# Design review: an antibody Fv against replication factor A protein 3

The target is replication factor A protein 3 from Agaricomycetes, or possibly one domain of it. The protein is the small subunit of a complex that binds single-stranded DNA.

Target sequence: MTEHISTRVNSHRLAAYIGRTVRLVGKTLKIQGDTAIVEASDGGQVEIRLPKDPPLTGTYNEIIGNVIDGSTVKMLMCIDLGSDLDMKLVDDMVELTHDPKFHEKMFT

Starting Fv: VH: QVQLQESGPGLVKPSETLSLTCTVSGFSVSAYAVHWVRQAPGKGLEWLGVIRYAGKTNYNTPFTSRLTISVDTSKNQFSLKLSSVTAADTAVYYCARGTPVEIDHWGQGTLVTVSS VL: EIVLTQSPDFQSVTPKEKVTITCRASQSVSGSLHWYQQKPDQSPKLLIKTKSHLESGIPSRFSGSGSGTDFTLTINSLEAEDAATYYCQQSTLFLSTFGQGTKLEIK

The site includes the target strands carrying Ile37, Glu39 and Gly43 to Arg49, the region from Ile68 to Ser71, loop residues Ile18 and Asp42, and His12 in a helix. Antibody residues take the prefix H: or L: for the heavy or light chain, and unprefixed residues belong to the target. Numbering runs sequentially along each chain and follows no antibody scheme.

All structures and outcomes here are predictions, and real binding may differ.

## 1. H:p.Pro100Ala

In the starting Fv, H:Pro100 of CDR-H3 rests against target Asp69 and Ser71. With alanine in its place, computed binding goes up sharply.

The packing gives way to a backbone hydrogen bond with Ser71. Proline has no amide hydrogen and restricts the main chain, so removing it probably frees the backbone to make this bond. The design becomes the parent sequence, on which further changes are built.

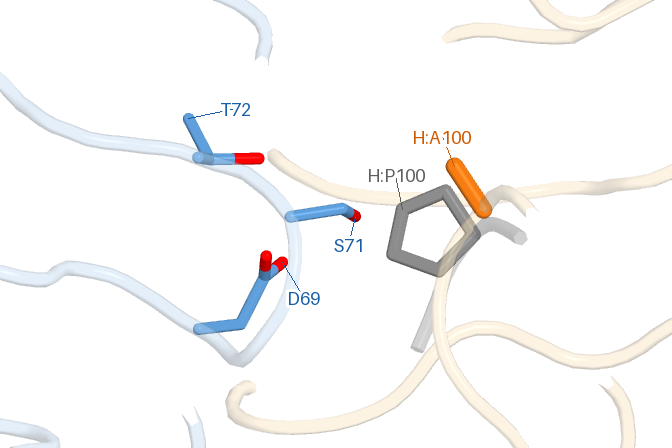
H:p.Pro100Ala beside target Asp69, Ser71 and Thr72, with the old side chain gray, the new one orange and target residues blue. Each close-up shows one of several predicted models, with close polar atoms joined by dashes; the text counts only contacts that most of the models share.

## 2. L:p.Lys51Gln

This change removes the charge of L:Lys51, a CDR-L2 residue that grazes target Asp42. The design is inferior by the score, and the parent sequence stands.

Glutamine only brushes Asp42 and Gly43. The hydrogen bonds from L:Ser30 to Glu39 and from L:Gly31 to Gly43 disappear, as does the packing of L:Phe94 against Val46. Lysine may help position the light chain through its attraction to this acidic patch.

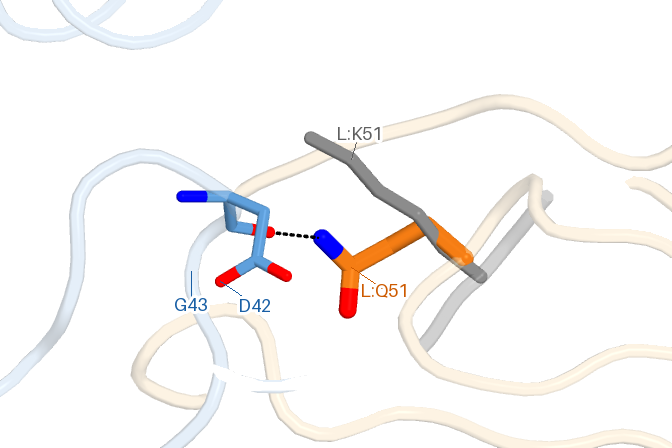
L:p.Lys51Gln with target Asp42 and Gly43.

## 3. H:p.Thr99Asn and L:p.Gly31Leu

H:Thr99 in CDR-H3 lies against target Gly70, while L:Gly31 in CDR-L1 shares a main-chain hydrogen bond with Gly43. Replacing both makes the modelled interface deteriorate badly, and neither change is kept.

Asparagine hardly reaches Gly70, and leucine presses on Gly43 without the bond. H:Tyr53 gains contact with Asp69, but H:Ala100 loses its bond to Ser71 and L:His53 leaves His12. Crowding by leucine is plausible, although this design cannot separate the changes.

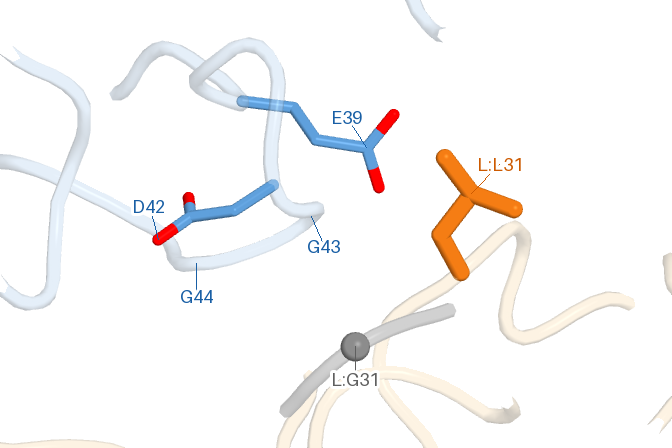
L:p.Gly31Leu with target Glu39, Asp42, Gly43 and Gly44.

## 4. L:p.Phe94Met

Methionine replaces L:Phe94 of CDR-L3, which lies along target Gln45, Val46 and Glu47. Computed binding is about the same, so phenylalanine stays.

Methionine still covers Val46 and Glu47, and L:Ser32 picks up Gln45, while a salt bridge that H:Lys56 makes with Glu47 in the parent sequence is lost. A flexible hydrophobic side chain appears able to stand in for the ring.

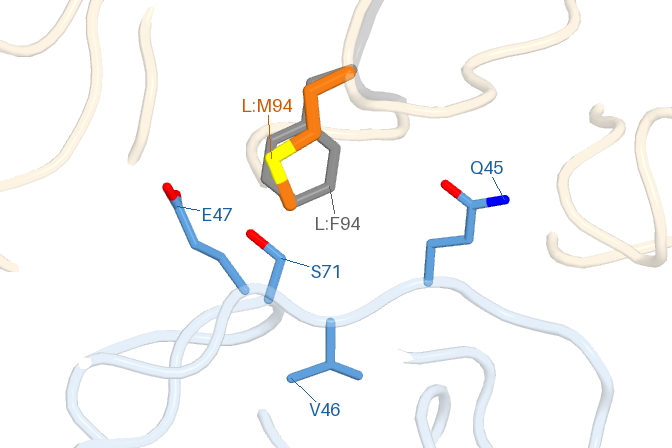
L:p.Phe94Met with target Gln45, Val46, Glu47 and Ser71.

## 5. L:p.Ser30Tyr

L:Ser30 in CDR-L1 is hydrogen-bonded to target Glu39. With tyrosine here, the modelled interface improves, and the change is carried forward.

Tyrosine trades that bond for packing against Leu29 and Glu39, and L:Lys51 gains a hydrogen bond to the Asp42 backbone. The ring probably helps by covering nonpolar surface beyond the reach of serine.

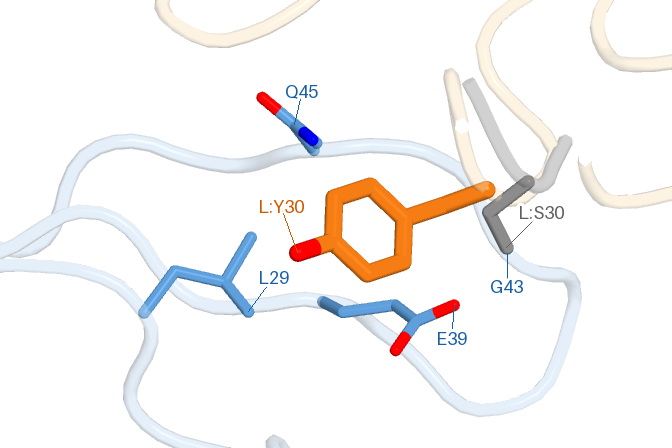
L:p.Ser30Tyr with target Leu29, Glu39, Gly43 and Gln45.

## 6. L:p.Thr50Ser

This change trims a methyl group from L:Thr50 in CDR-L2, which sits against target Asp42. Computed binding goes down, and threonine is retained.

Serine makes only glancing contact with Ser11, Asp42 and Gly44, and L:Lys51 loses its bond to Asp42. New packing of H:Tyr53 on Thr72 and a backbone bond from L:Gly31 to Glu39 do not compensate. Serine may be too small to fill the space.

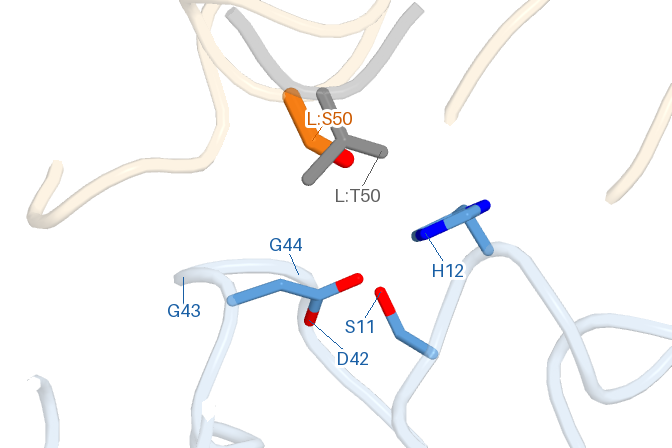
L:p.Thr50Ser with target Ser11, His12 and Asp42 to Gly44.

## 7. H:p.Ala100Ser and L:p.Thr50Leu

In the parent sequence, the H:Ala100 backbone bonds to target Ser71 and L:Thr50 contacts Asp42. The design carrying both changes is far inferior by the score and is set aside.

Serine keeps the backbone bond and adds another hydrogen bond to Ser71, and H:Tyr53 reaches Thr72. Leucine lies against His12 and Gly44 instead of Asp42, and L:Lys51 loses its bond to Asp42. The bulk of leucine is the likelier cause, but neither change is tested alone.

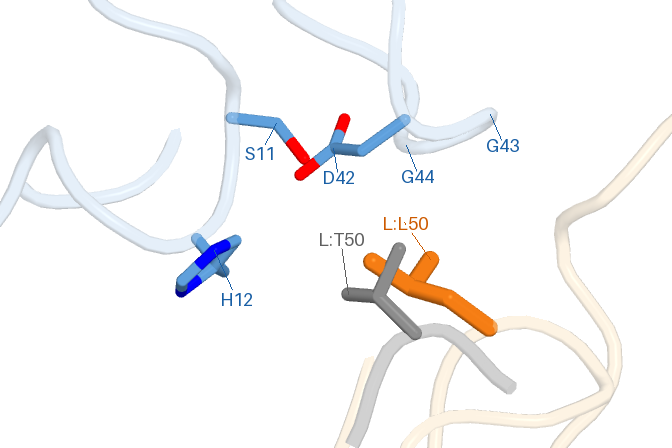
L:p.Thr50Leu with target Ser11, His12 and Asp42 to Gly44.

## 8. L:p.Gly31Val

Here L:Gly31, with its main-chain bond to target Gly43, is changed on its own. Computed binding goes down steeply, and glycine remains.

Valine touches Gly43 but loses the bond, and both L:Thr50 and L:Lys51 give up their interactions with Asp42. A branched side chain probably holds the loop away from the target backbone, which would also fit design 3.

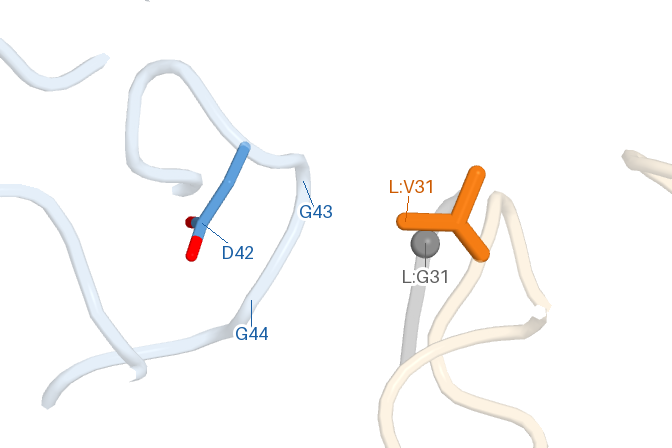
L:p.Gly31Val with target Asp42, Gly43 and Gly44.

## 9. L:p.His53Thr and L:p.Leu93Phe

L:His53 of CDR-L2 leans on target His12. L:Leu93 of CDR-L3 contacts Lys30 and Ile37, and its backbone bonds to Gln45. The paired design is superior by the score and becomes the parent sequence.

Threonine still meets His12, while phenylalanine keeps the contacts of leucine and extends to Leu29. H:Tyr53 gains a hydrogen bond to Glu47 and packing on Thr72. The L:Gly31 backbone bond switches from Gly43 to Glu39, L:Tyr30 comes off Glu39, and L:Thr50 comes off Asp42. Fuller coverage of the hydrophobic patch may explain the gain, but the credit belongs to the pair.

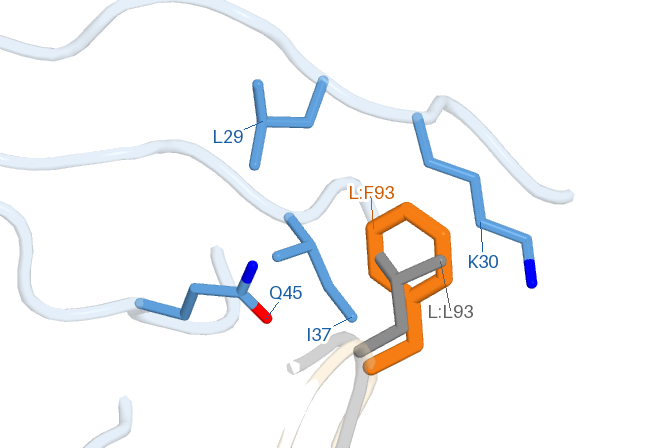
L:p.Leu93Phe with target Leu29, Lys30, Ile37 and Gln45.

## 10. H:p.Ala31Tyr and L:p.Phe93Gly

H:Ala31 in CDR-H1 skims target Ile18, Asp69 and Gly70, whereas L:Phe93 covers Leu29, Lys30 and Ile37 and bonds to Gln45. With both replaced, the modelled interface deteriorates, so the parent sequence is unchanged.

Tyrosine settles against Ile18. Glycine preserves the backbone bond to Gln45 but none of the packing. L:Tyr30, L:Gly31 and L:Thr50 return to their earlier contacts, and L:Ser32 leaves Gln45. Uncovering the hydrophobic patch probably costs more than the Ile18 contact supplies.

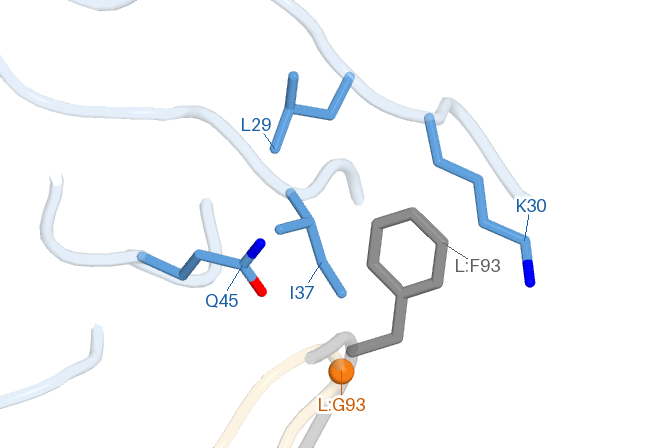
L:p.Phe93Gly with target Leu29, Lys30, Ile37 and Gln45.

## 11. L:p.Ser32Lys and L:p.Thr50His

Larger side chains replace L:Ser32 of CDR-L1, which touches target Gln45, and L:Thr50, which now rests on Gly43. Computed binding goes down by a wide margin, and both changes are dropped.

The prediction cannot place this Fv reliably on the target, so there are no contacts to explain the result. Either position, or both, may lack room.

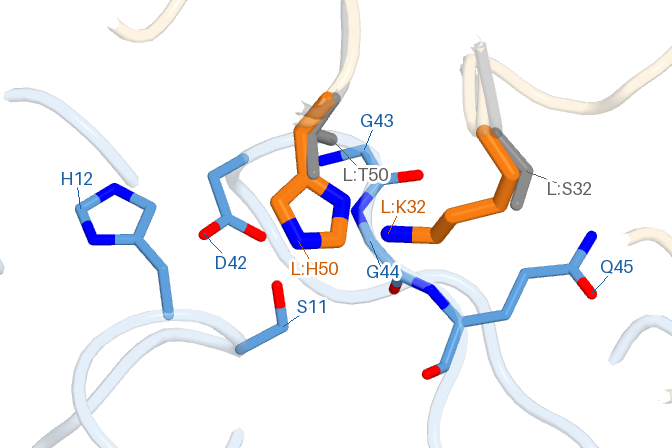
L:p.Ser32Lys and L:p.Thr50His laid onto the pose of the parent sequence, near target Ser11, His12 and Asp42 to Gln45.

## 12. H:p.Lys56Asn and L:p.Gly31Ser

H:Lys56 in CDR-H2 forms a salt bridge with target Glu47, and the L:Gly31 backbone bonds to Glu39. This design is inferior by the score and is not adopted.

Serine keeps the Glu39 bond and touches Gly43, and H:Ala31 gains a main-chain bond to Gly70. Asparagine finds no stable partner, and H:Tyr53 loses its Glu47 bond and its packing on Arg49 and Thr72. The losses around Glu47 suggest that the missing charge matters, though serine may contribute.

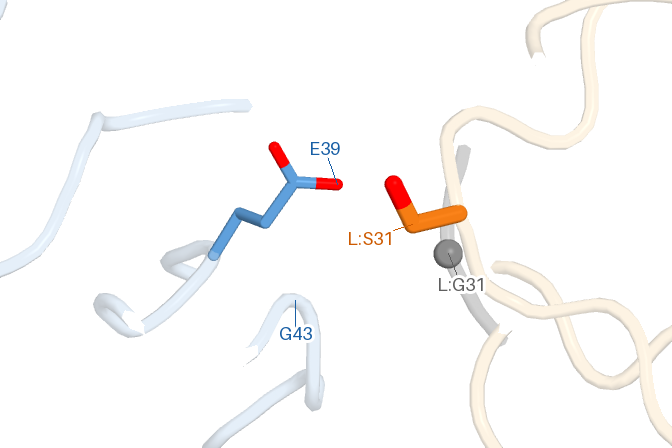
L:p.Gly31Ser with target Glu39 and Gly43.

## 13. H:p.Lys56Tyr and L:p.Val29Ser

H:Lys56, the partner of target Glu47, now changes together with L:Val29, a CDR-L1 residue at the fringe of Gln45. The modelled interface deteriorates severely, and the parent sequence holds.

Tyrosine merely grazes Arg49, and serine has no lasting target contact. The bonds from H:Tyr53 to Glu47 and L:Gly31 to Glu39 go, along with the L:Ser32 contact, although H:Ala31 meets Ile18 and L:Thr50 meets Asp42. Losing the salt bridge probably hurts again, and valine may also support the shape of its loop.

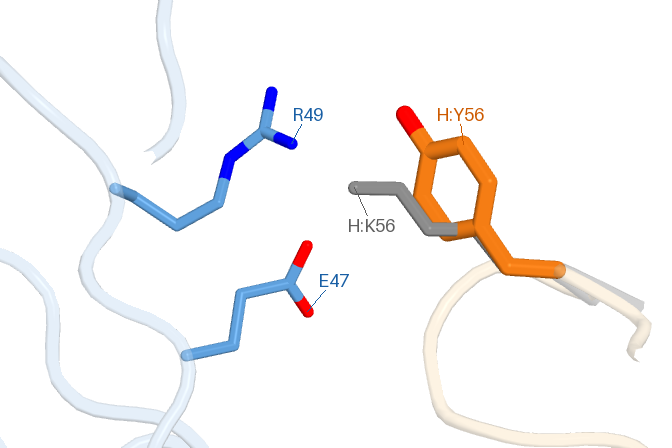
H:p.Lys56Tyr with target Glu47 and Arg49.

## 14. H:p.Arg52His and H:p.Tyr53Phe

Both CDR-H2 residues engage target Glu47, H:Arg52 by a salt bridge and H:Tyr53 by a hydrogen bond. The tyrosine also lies against Arg49, Ile68 and Thr72. The design is much inferior by the score, so both residues stay.

The Fv shifts on the target. Histidine scarcely touches Glu47, Asp69 and Thr72, and phenylalanine retains only Arg49 and Ile68. Histidine is short and mostly neutral, and phenylalanine has no hydroxyl, so the pair likely releases the hold on Glu47.

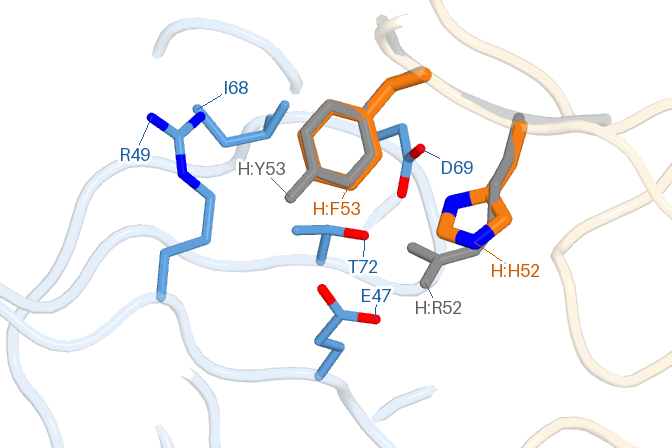
H:p.Arg52His and H:p.Tyr53Phe with target Glu47, Arg49, Ile68, Asp69 and Thr72.

## 15. L:p.Ser32Pro and L:p.Phe94Trp

L:Ser32 and L:Phe94 both contact target Gln45, and the phenylalanine also covers Glu47. When both change, computed binding goes down heavily, and neither change is carried forward.

Proline still meets Gln45, but tryptophan only brushes Gln45 and Ser71. The Fv sits differently, with H:Tyr53 moving from Glu47, Arg49 and Ile68 to Asp69, Gly70 and Ser71. An oversized ring, a loop constrained by proline, or both could be responsible.

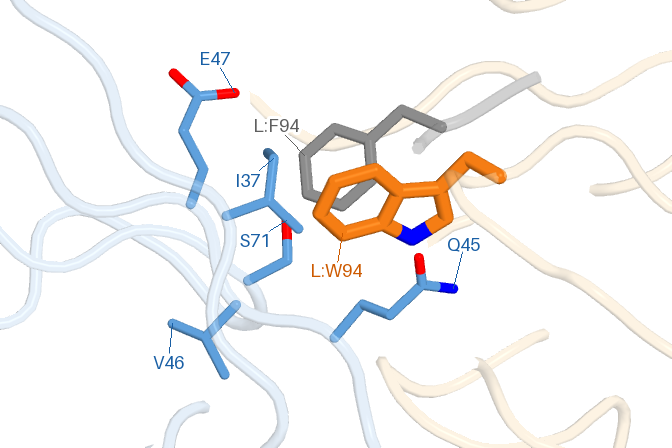
L:p.Phe94Trp with target Ile37, Gln45, Val46, Glu47 and Ser71.

## 16. L:p.Thr50Asn

Asparagine replaces L:Thr50, which lies against target Gly43. The design is roughly level by the score, and the parent sequence keeps threonine.

Asparagine contacts Gly43 and Gly44. Being polar and close to threonine in size, it seems to fit the same space.

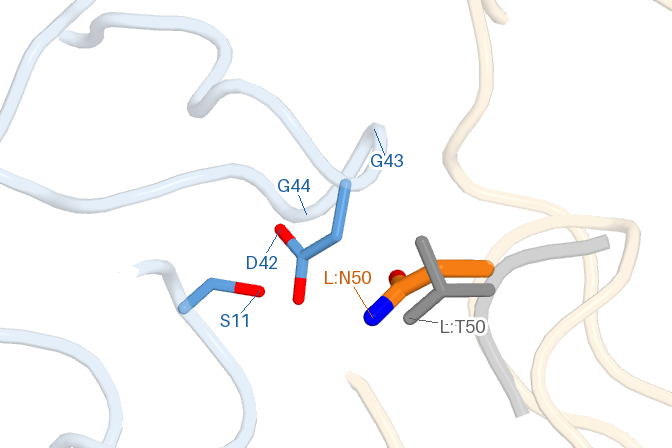
L:p.Thr50Asn with target Ser11, Asp42, Gly43 and Gly44.

## The resulting Fv and what the predictions favor

Design 9 ranks highest, with computed binding far above that of the starting Fv. It carries H:p.Pro100Ala, L:p.Ser30Tyr, L:p.His53Thr and L:p.Leu93Phe, and its interface is predicted with confidence.

Final Fv: VH: QVQLQESGPGLVKPSETLSLTCTVSGFSVSAYAVHWVRQAPGKGLEWLGVIRYAGKTNYNTPFTSRLTISVDTSKNQFSLKLSSVTAADTAVYYCARGTAVEIDHWGQGTLVTVSS VL: EIVLTQSPDFQSVTPKEKVTITCRASQSVYGSLHWYQQKPDQSPKLLIKTKSTLESGIPSRFSGSGSGTDFTLTINSLEAEDAATYYCQQSTFFLSTFGQGTKLEIK

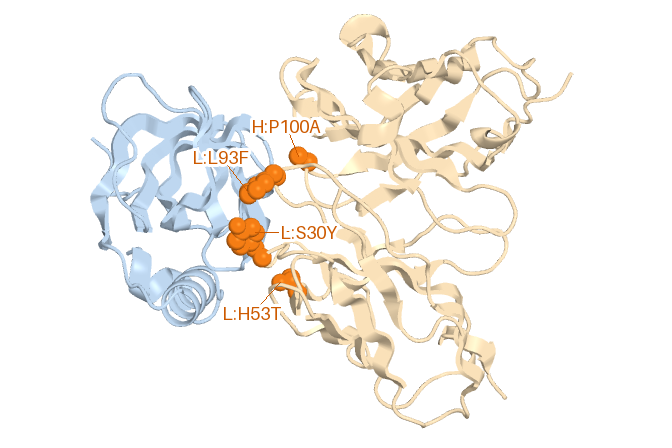
The whole final complex, with the target pale blue, the Fv pale orange and side chains that differ from the start as orange spheres.

On the heavy chain, the predictions favor positive charge and hydrogen-bond donors around target Glu47, supplied by H:Arg52, H:Tyr53 and H:Lys56, although these are altered only in paired changes. At H:100 they strongly favor alanine over proline, with the backbone bonding to Ser71.

On the light chain, they favor aromatic rings over the target patch of Leu29, Lys30 and Ile37. The evidence is direct for L:Tyr30 and comes from paired changes for L:Phe93. Along the Glu47 strand, L:94 accepts phenylalanine or methionine. Near Asp42 and Gly43, the preference is for glycine at L:31, a modest polar residue such as threonine or asparagine at L:50, and lysine at L:51.

Single changes argue against valine at L:31, serine at L:50 and glutamine at L:51. With less certainty, paired changes argue against leucine at L:31, bulky residues at L:50, lysine or proline at L:32, glycine at L:93, tryptophan at L:94, and removing the partners of Glu47.